# Minibinder design against a PARCEL domain protein from Mycoplasma leachii

A tryptophan in a loop, accompanied by several phenylalanines, gave this site on the Mycoplasma leachii PARCEL domain protein its aromatic character. A 64-residue minibinder was altered against it, and each variant was compared with the reference, meaning the best design up to that point. All structures and binding effects described here were computed, and none was measured.

Target sequence: MFYSAKSFNQNISSWNISNVVNMSAMFFEAEKFNQPIDNWNVSKVTDMDFLFDGAITFNQNINDWKTDSLTDLTYTFRSAISFNQPLNKWDVSKVKSMDGMFTEATSFNQDISSWNTSNV

Starting binder: MREWEKRFKKLLSEEDFKELVETVDEAEEKGYPVKVTENGAIKGRNPKESPKDEPIKAFIVPPQ

Structure prediction before any mutation:
Amino acid sequence: MFYSAKSFNQNISSWNISNVVNMSAMFFEAEKFNQPIDNWNVSKVTDMDFLFDGAITFNQNINDWKTDSLTDLTYTFRSAISFNQPLNKWDVSKVKSMDGMFTEATSFNQDISSWNTSNV
Amino acid sequence: MREWEKRFKKLLSEEDFKELVETVDEAEEKGYPVKVTENGAIKGRNPKESPKDEPIKAFIVPPQ
Repeated sequence: MFYSAKSFNQNISSWNISNVVNMSAMFFEAEKFNQPIDNWNVSKVTDMDFLFDGAITFNQNINDWKTDSLTDLTYTFRSAISFNQPLNKWDVSKVKSMDGMFTEATSFNQDISSWNTSNV
Repeated sequence: MREWEKRFKKLLSEEDFKELVETVDEAEEKGYPVKVTENGAIKGRNPKESPKDEPIKAFIVPPQ
């Protein structure tokens, strides 16, 4: 069942993400979405800009995502007001932009001091 | 028919597909460059105001 992001909250853990390069805005304004996606293979993803922008209920642990190819985190959690899960294991060494990544992510309070941000 | 229209007509309900097409058509009428991503997001920008395409609307579709 496919529908607008605003009403979507179905379990999609079985989706095969292993060939996806671009996840830009996939859950933009997915206001109801809060299903586990920790098992997704995101290793080829380069773009996560706007991924959870406005995803106001999302709070799943995605720390185990292997982000080896990631280059864009612009606005990824903008206004993701419920999100508060660790992200310290993410590889962000190739990321060029984190502009507004946590703007109005009012619950986010996790230690990301380990991130290598040298290419931002 | 645009390439993204062929794909999303099969994946979305009639109502959601209509909304997708209307959203793109309205942006194009206003002169904003827009694209529909493979994930079902519509991204565009007013070229005079934003240096980066921002999302307008998204639909959840499975990856190809």

At the start, the binder's second and third strands lay against target S24, A25, F28 and F50, while its C-terminal loop ran across target F8, F27 and W15.

## A58->S

Binder A58, in the third strand, made a backbone-to-backbone hydrogen bond with target A5. With serine there, predicted binding was unchanged. S58 kept that bond and added hydrogen bonds to the backbone of target A25 and M26. These may only have repaid the cost of taking a hydroxyl out of water, and alanine stayed.

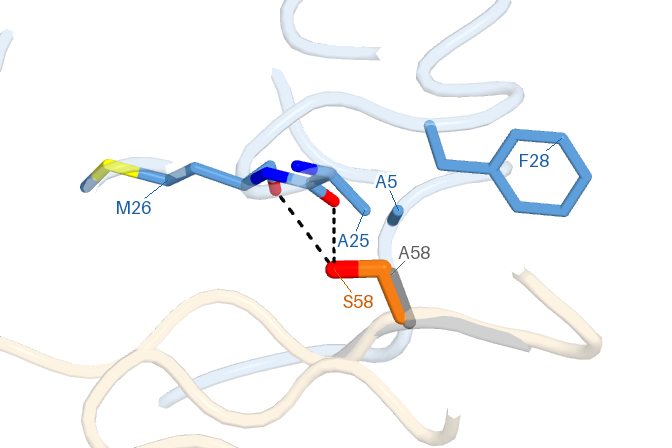
A58->S near target A5, A25, M26 and F28, with the old side chain gray, the new one orange and target residues blue. Throughout, dashed lines are the polar contacts of just the one model drawn; a bond that most other predictions lack is treated as absent in the text.

## K52->R

The binder's loop residue K52 rested against target F50 and T74. Arginine left predicted binding essentially unchanged. R52 touched T74 but no longer F50, suggesting that this F50 contact mattered little. Lysine was retained.

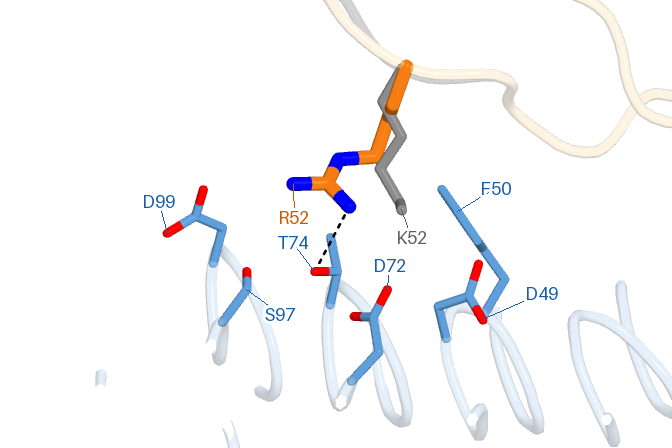
K52->R with target D49, F50, D72 and T74.

## A58->D

This change put a carboxylate on the binder residue whose backbone bonded to target A5. Predicted binding was reduced, and the variant could not be placed reliably on the target. Since serine was tolerated, the likely problem was a larger, charged group near backbone carbonyls.

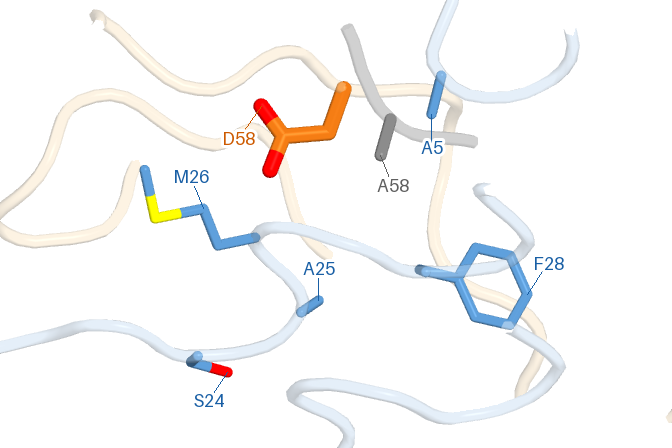
A58->D laid onto the earlier design's pose, beside target A5, A25, M26 and F28.

## P55->L

Binder P55, in the third strand, nestled against target A25, F28 and F50. Leucine reduced predicted binding and left the binding mode uncertain. Proline's compact ring can lie against aromatic faces while restraining the backbone, and leucine probably could not do both.

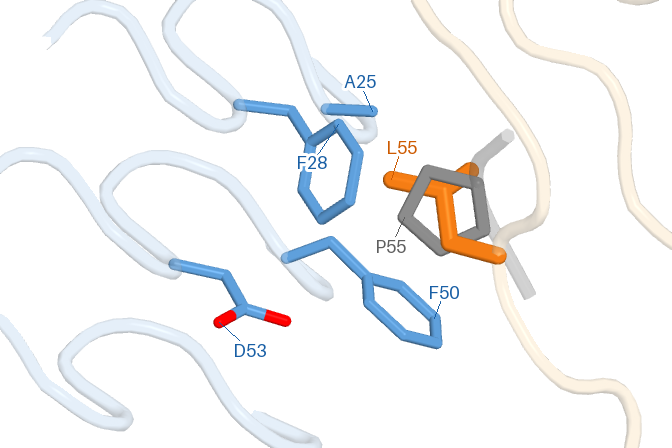
P55->L among target A25, F28, F50 and D53.

## I60->F

In the binder's C-terminal loop, I60 contacted target A5, F8, W15 and F27, and its backbone hydrogen-bonded to that of Y3. Predicted binding was reduced with phenylalanine, and no dependable arrangement emerged. Although the surroundings were hydrophobic, they may have lacked room for an aromatic ring.

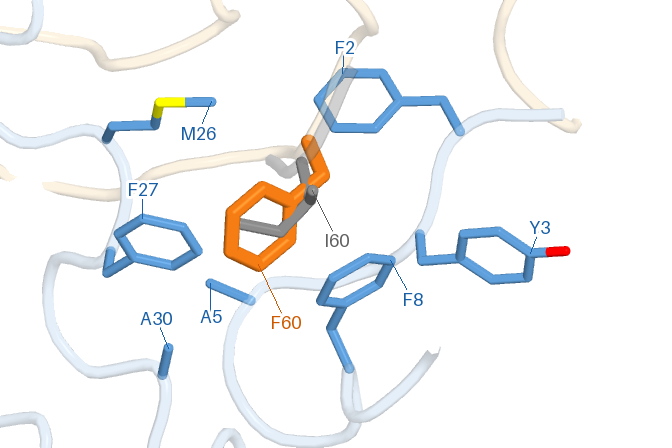
I60->F with target Y3, A5, F8 and F27.

## K52->H and I60->W

Histidine replaced the binder lysine beside target F50 and T74, and tryptophan replaced the isoleucine among A5, F8, W15 and F27. Together they reduced predicted binding, with no trustworthy model of the complex. Crowding at position 60 would agree with the phenylalanine result, but the histidine could also have contributed.

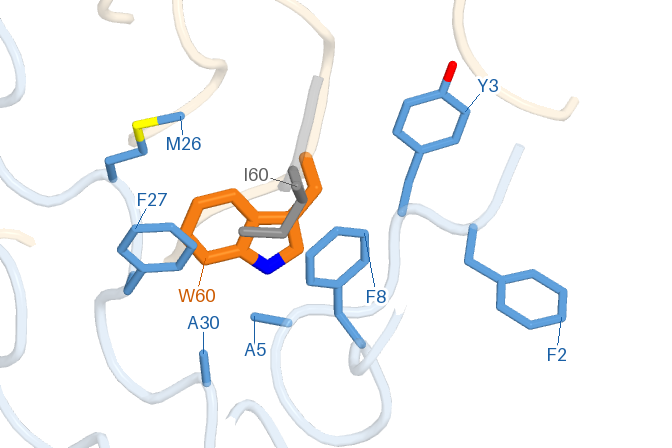
I60->W near target Y3, A5, F8 and F27.

## T37->L

Binder T37, in the first strand, only grazed target S24. Leucine improved predicted binding. L37 packed against S24, so its longer nonpolar side chain plausibly closed a gap at the edge of the interface. This variant became the reference.

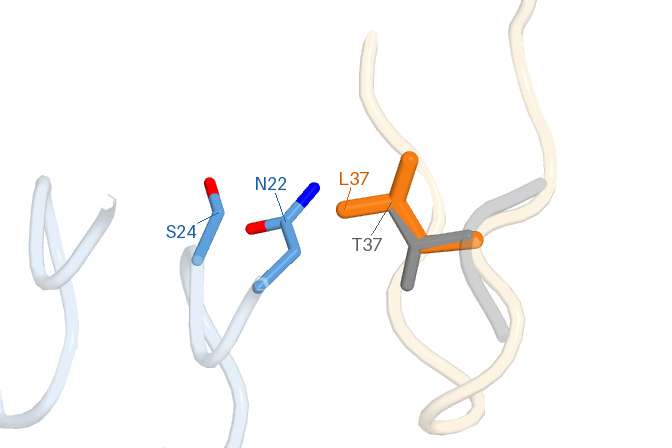
T37->L beside target N22 and S24.

## A41->Y

The methyl group of binder A41, in the second strand, sat against target A25. Tyrosine sharply reduced predicted binding, and the binder's position became uncertain. Contact between alanines implies closely spaced backbones, which a phenol ring would probably force apart.

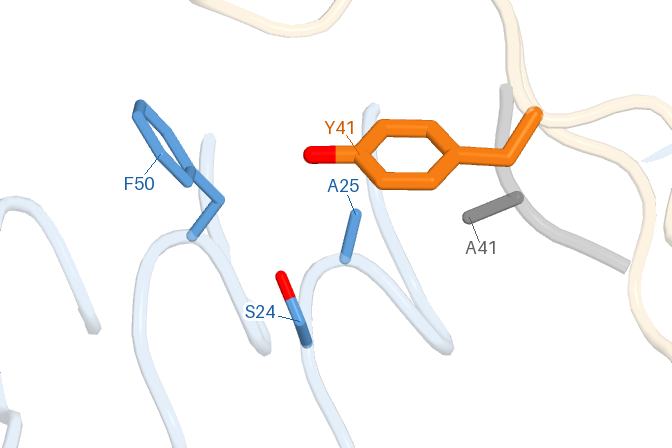
A41->Y with target S24, A25 and F50.

## I60->D and P62->E

Acidic residues replaced binder I60, which lay among target A5, F8, W15 and F27, and binder P62, which touched F2 and W15. The pair greatly reduced predicted binding and gave no convincing docked structure. Charges are costly to bury against aromatic side chains, a likely explanation, though the share of each change was unknown.

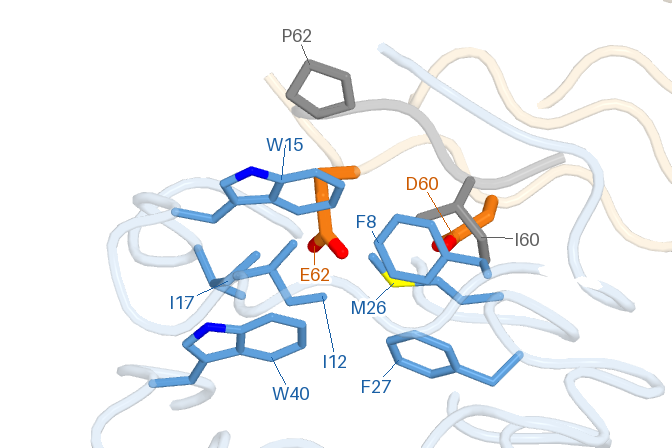
I60->D and P62->E laid onto the earlier design's pose, near target F8, W15, I17 and F27.

## F59->V

Binder F59, in the C-terminal loop, leaned on target S4. With valine, predicted binding was strongly reduced and no reliable placement was found. The short, branched side chain presumably could not cover the target's N-terminal segment as the ring had.

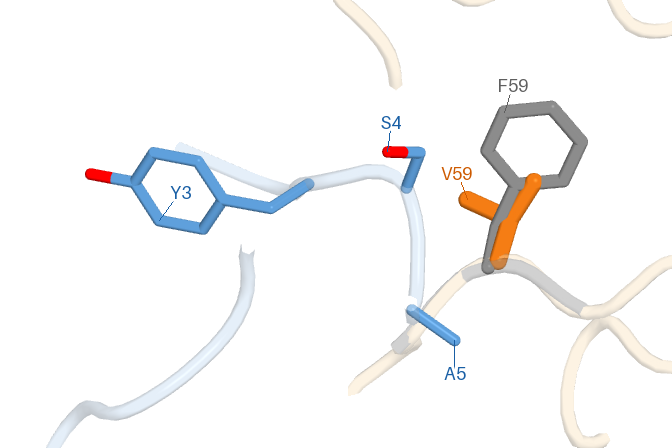
F59->V beside target Y3, S4 and A5.

## P55->M

Flexible methionine took the place of the binder proline lying against target A25, F28 and F50. A large reduction in predicted binding followed, with the geometry of the complex unresolved. Together with the leucine result, this suggested that the position depended on proline's shape or rigidity as well as its hydrophobicity.

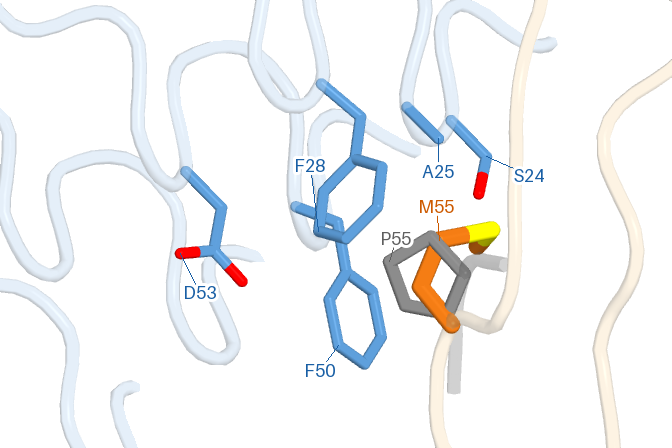
P55->M among target A25, F28, F50 and D53.

## A41->I and V61->D

Binder A41 faced target A25, while V61, in the C-terminal loop, only brushed F2 and W15. Changing them to isoleucine and aspartate reduced predicted binding substantially, leaving no dependable contacts to read. Bulk at 41 or charge near the aromatic residues could each have been responsible.

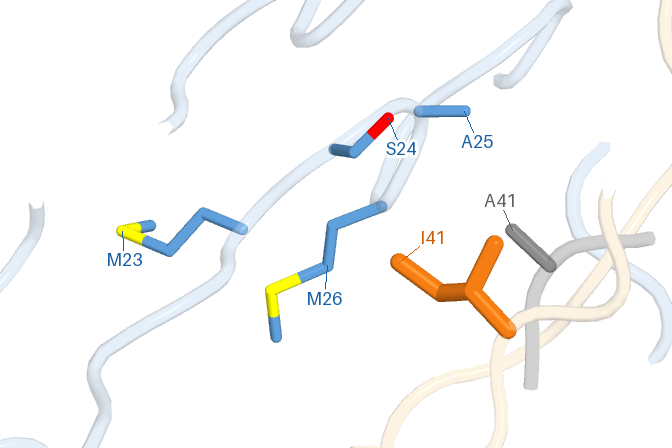
A41->I laid onto the earlier design's pose, by target M23, S24, A25 and M26.

## I56->L and V61->Y

Both binder residues made marginal contact, I56 in the third strand with target F28, and V61 with F2 and W15. Predicted binding was greatly reduced, and the complex could not be modelled with confidence. The slight original contacts did not explain this. Both changes removed β-branching, which may have helped keep the chain extended.

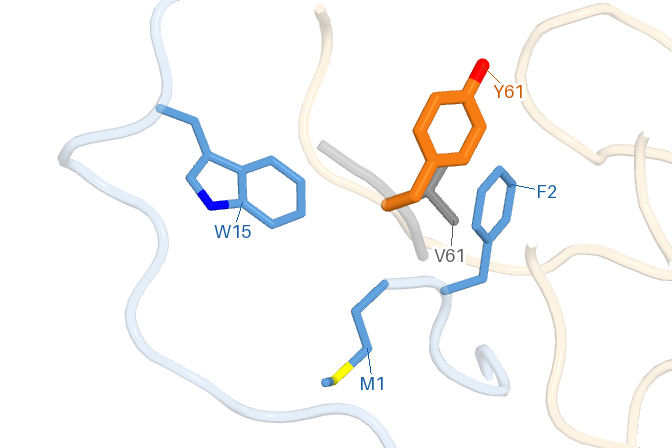
V61->Y near target M1, F2 and W15.

## I60->P

Proline replaced the binder isoleucine that touched target A5, F8, W15 and F27 and shared a backbone hydrogen bond with Y3. Predicted binding was greatly improved. P60 packed on just F8 and F27, the bond to Y3 disappeared, and binder P62 lost contact with target F2.

The gain therefore came despite lost contacts. A compact, nonpolar ring may have fitted the phenylalanines better and stiffened the loop, consistent with the poorer results for bulky or charged residues here. The variant became the reference, carrying L37 and P60.

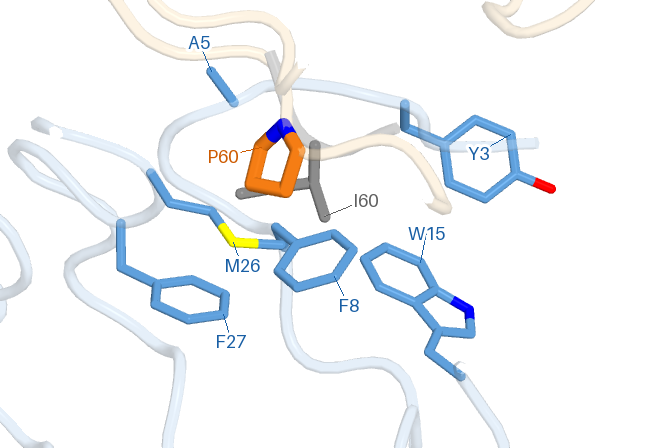
I60->P with target Y3, A5, F8, W15 and F27.

## A41->V

Valine added two methyl groups to the binder alanine facing target A25. Predicted binding was sharply reduced. V41 still touched A25, but binder L37 lost target S24 and binder N39 lost target M26. Even this modest enlargement apparently lifted neighbouring residues away, in line with the tyrosine and isoleucine variants.

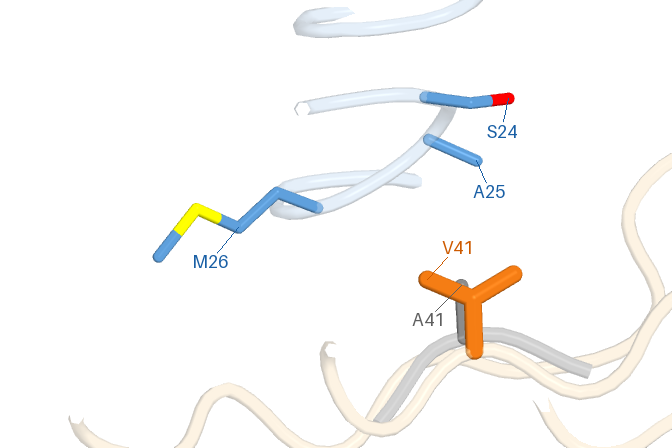
A41->V beside target S24, A25 and M26.

## E28->L and P33->D

Neither binder E28, in the second helix, nor P33, in the first strand, had lasting contact with the target. The combined change improved predicted binding. L28 and D33 also stayed clear of the target, but binder E19 and K57 now packed on target Y3. A subtle adjustment of the binder's fold may have been responsible, and neither change could be credited alone. Both entered the reference.

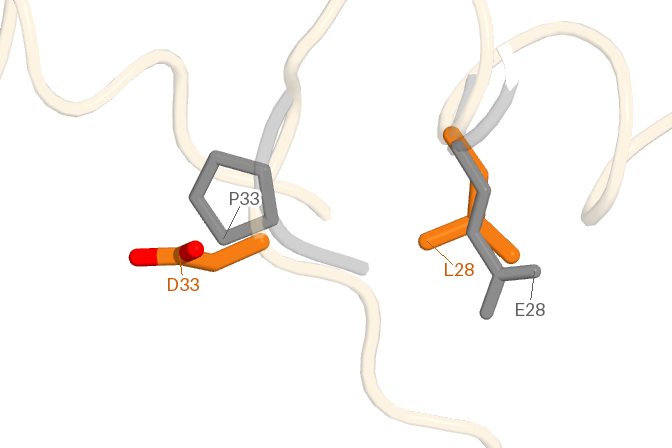
E28->L and P33->D, with no target residue close enough to be drawn.

## D16->E and F59->V

In this reference, binder D16 in the second helix hydrogen-bonded to target S4, and binder F59 lay against target Y3. The two changes reduced predicted binding. E16 packed on Y3 and no longer bonded to S4, while V59 made only glancing contact with Y3 and A5. Valine alone had been unfavourable in an earlier reference, so losing the ring probably mattered, though the lost hydrogen bond may have too. Neither change was kept.

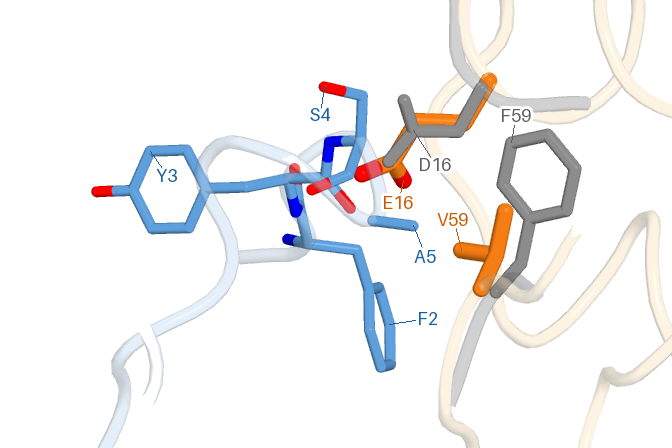
D16->E and F59->V near target F2, Y3, S4 and A5.

## The resulting design

The best design combined T37->L, I60->P, E28->L and P33->D. Its interface was modelled with confidence, and predicted binding was greatly improved over the start.

Final binder: MREWEKRFKKLLSEEDFKELVETVDEALEKGYDVKVLENGAIKGRNPKESPKDEPIKAFPVPPQ

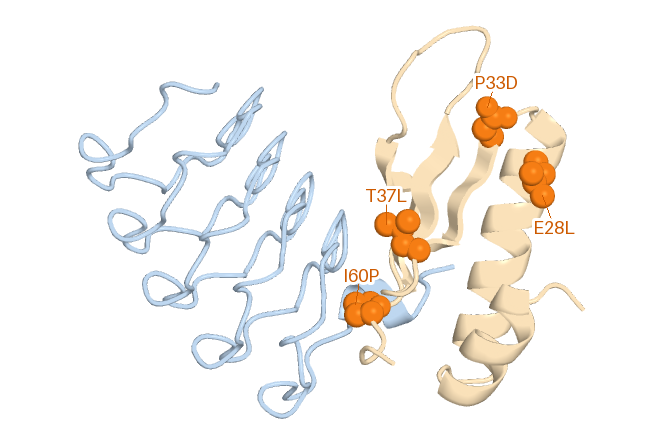
The whole final complex, with the target pale blue, the binder pale orange and side chains that differ from the start shown as orange spheres.

## What the target wants from a binder

The predictions favoured compact, nonpolar side chains on the aromatic surfaces. Binder P55 covered target A25, F28 and F50, P60 met F8 and F27, and P62 and P63 lay on W15, with P63 also reaching I17 and V20. They favoured alanine at binder 41 opposite target A25, leucine at 37 against S24, and phenylalanine at 59 against Y3. Binder 58 accepted alanine or serine, and 52 lysine or arginine. L28 and D33 were favoured as a pair, away from the interface.

Polar contacts in the final model ran from binder K43 to target S24 and D49, from N39 to the S24 backbone, and from D16 to S4, though none was tested in isolation.

The predictions argued against enlarging binder 41, putting longer aliphatic chains at 55, aromatic rings at 60, aspartate at 58 or valine at 59. Variants with acidic residues at 60 to 62, or with L56 and Y61, also fared poorly, although only paired changes supported this. Overall, close fit appeared to count for more in predicted binding than added bulk or extra hydrogen bonds.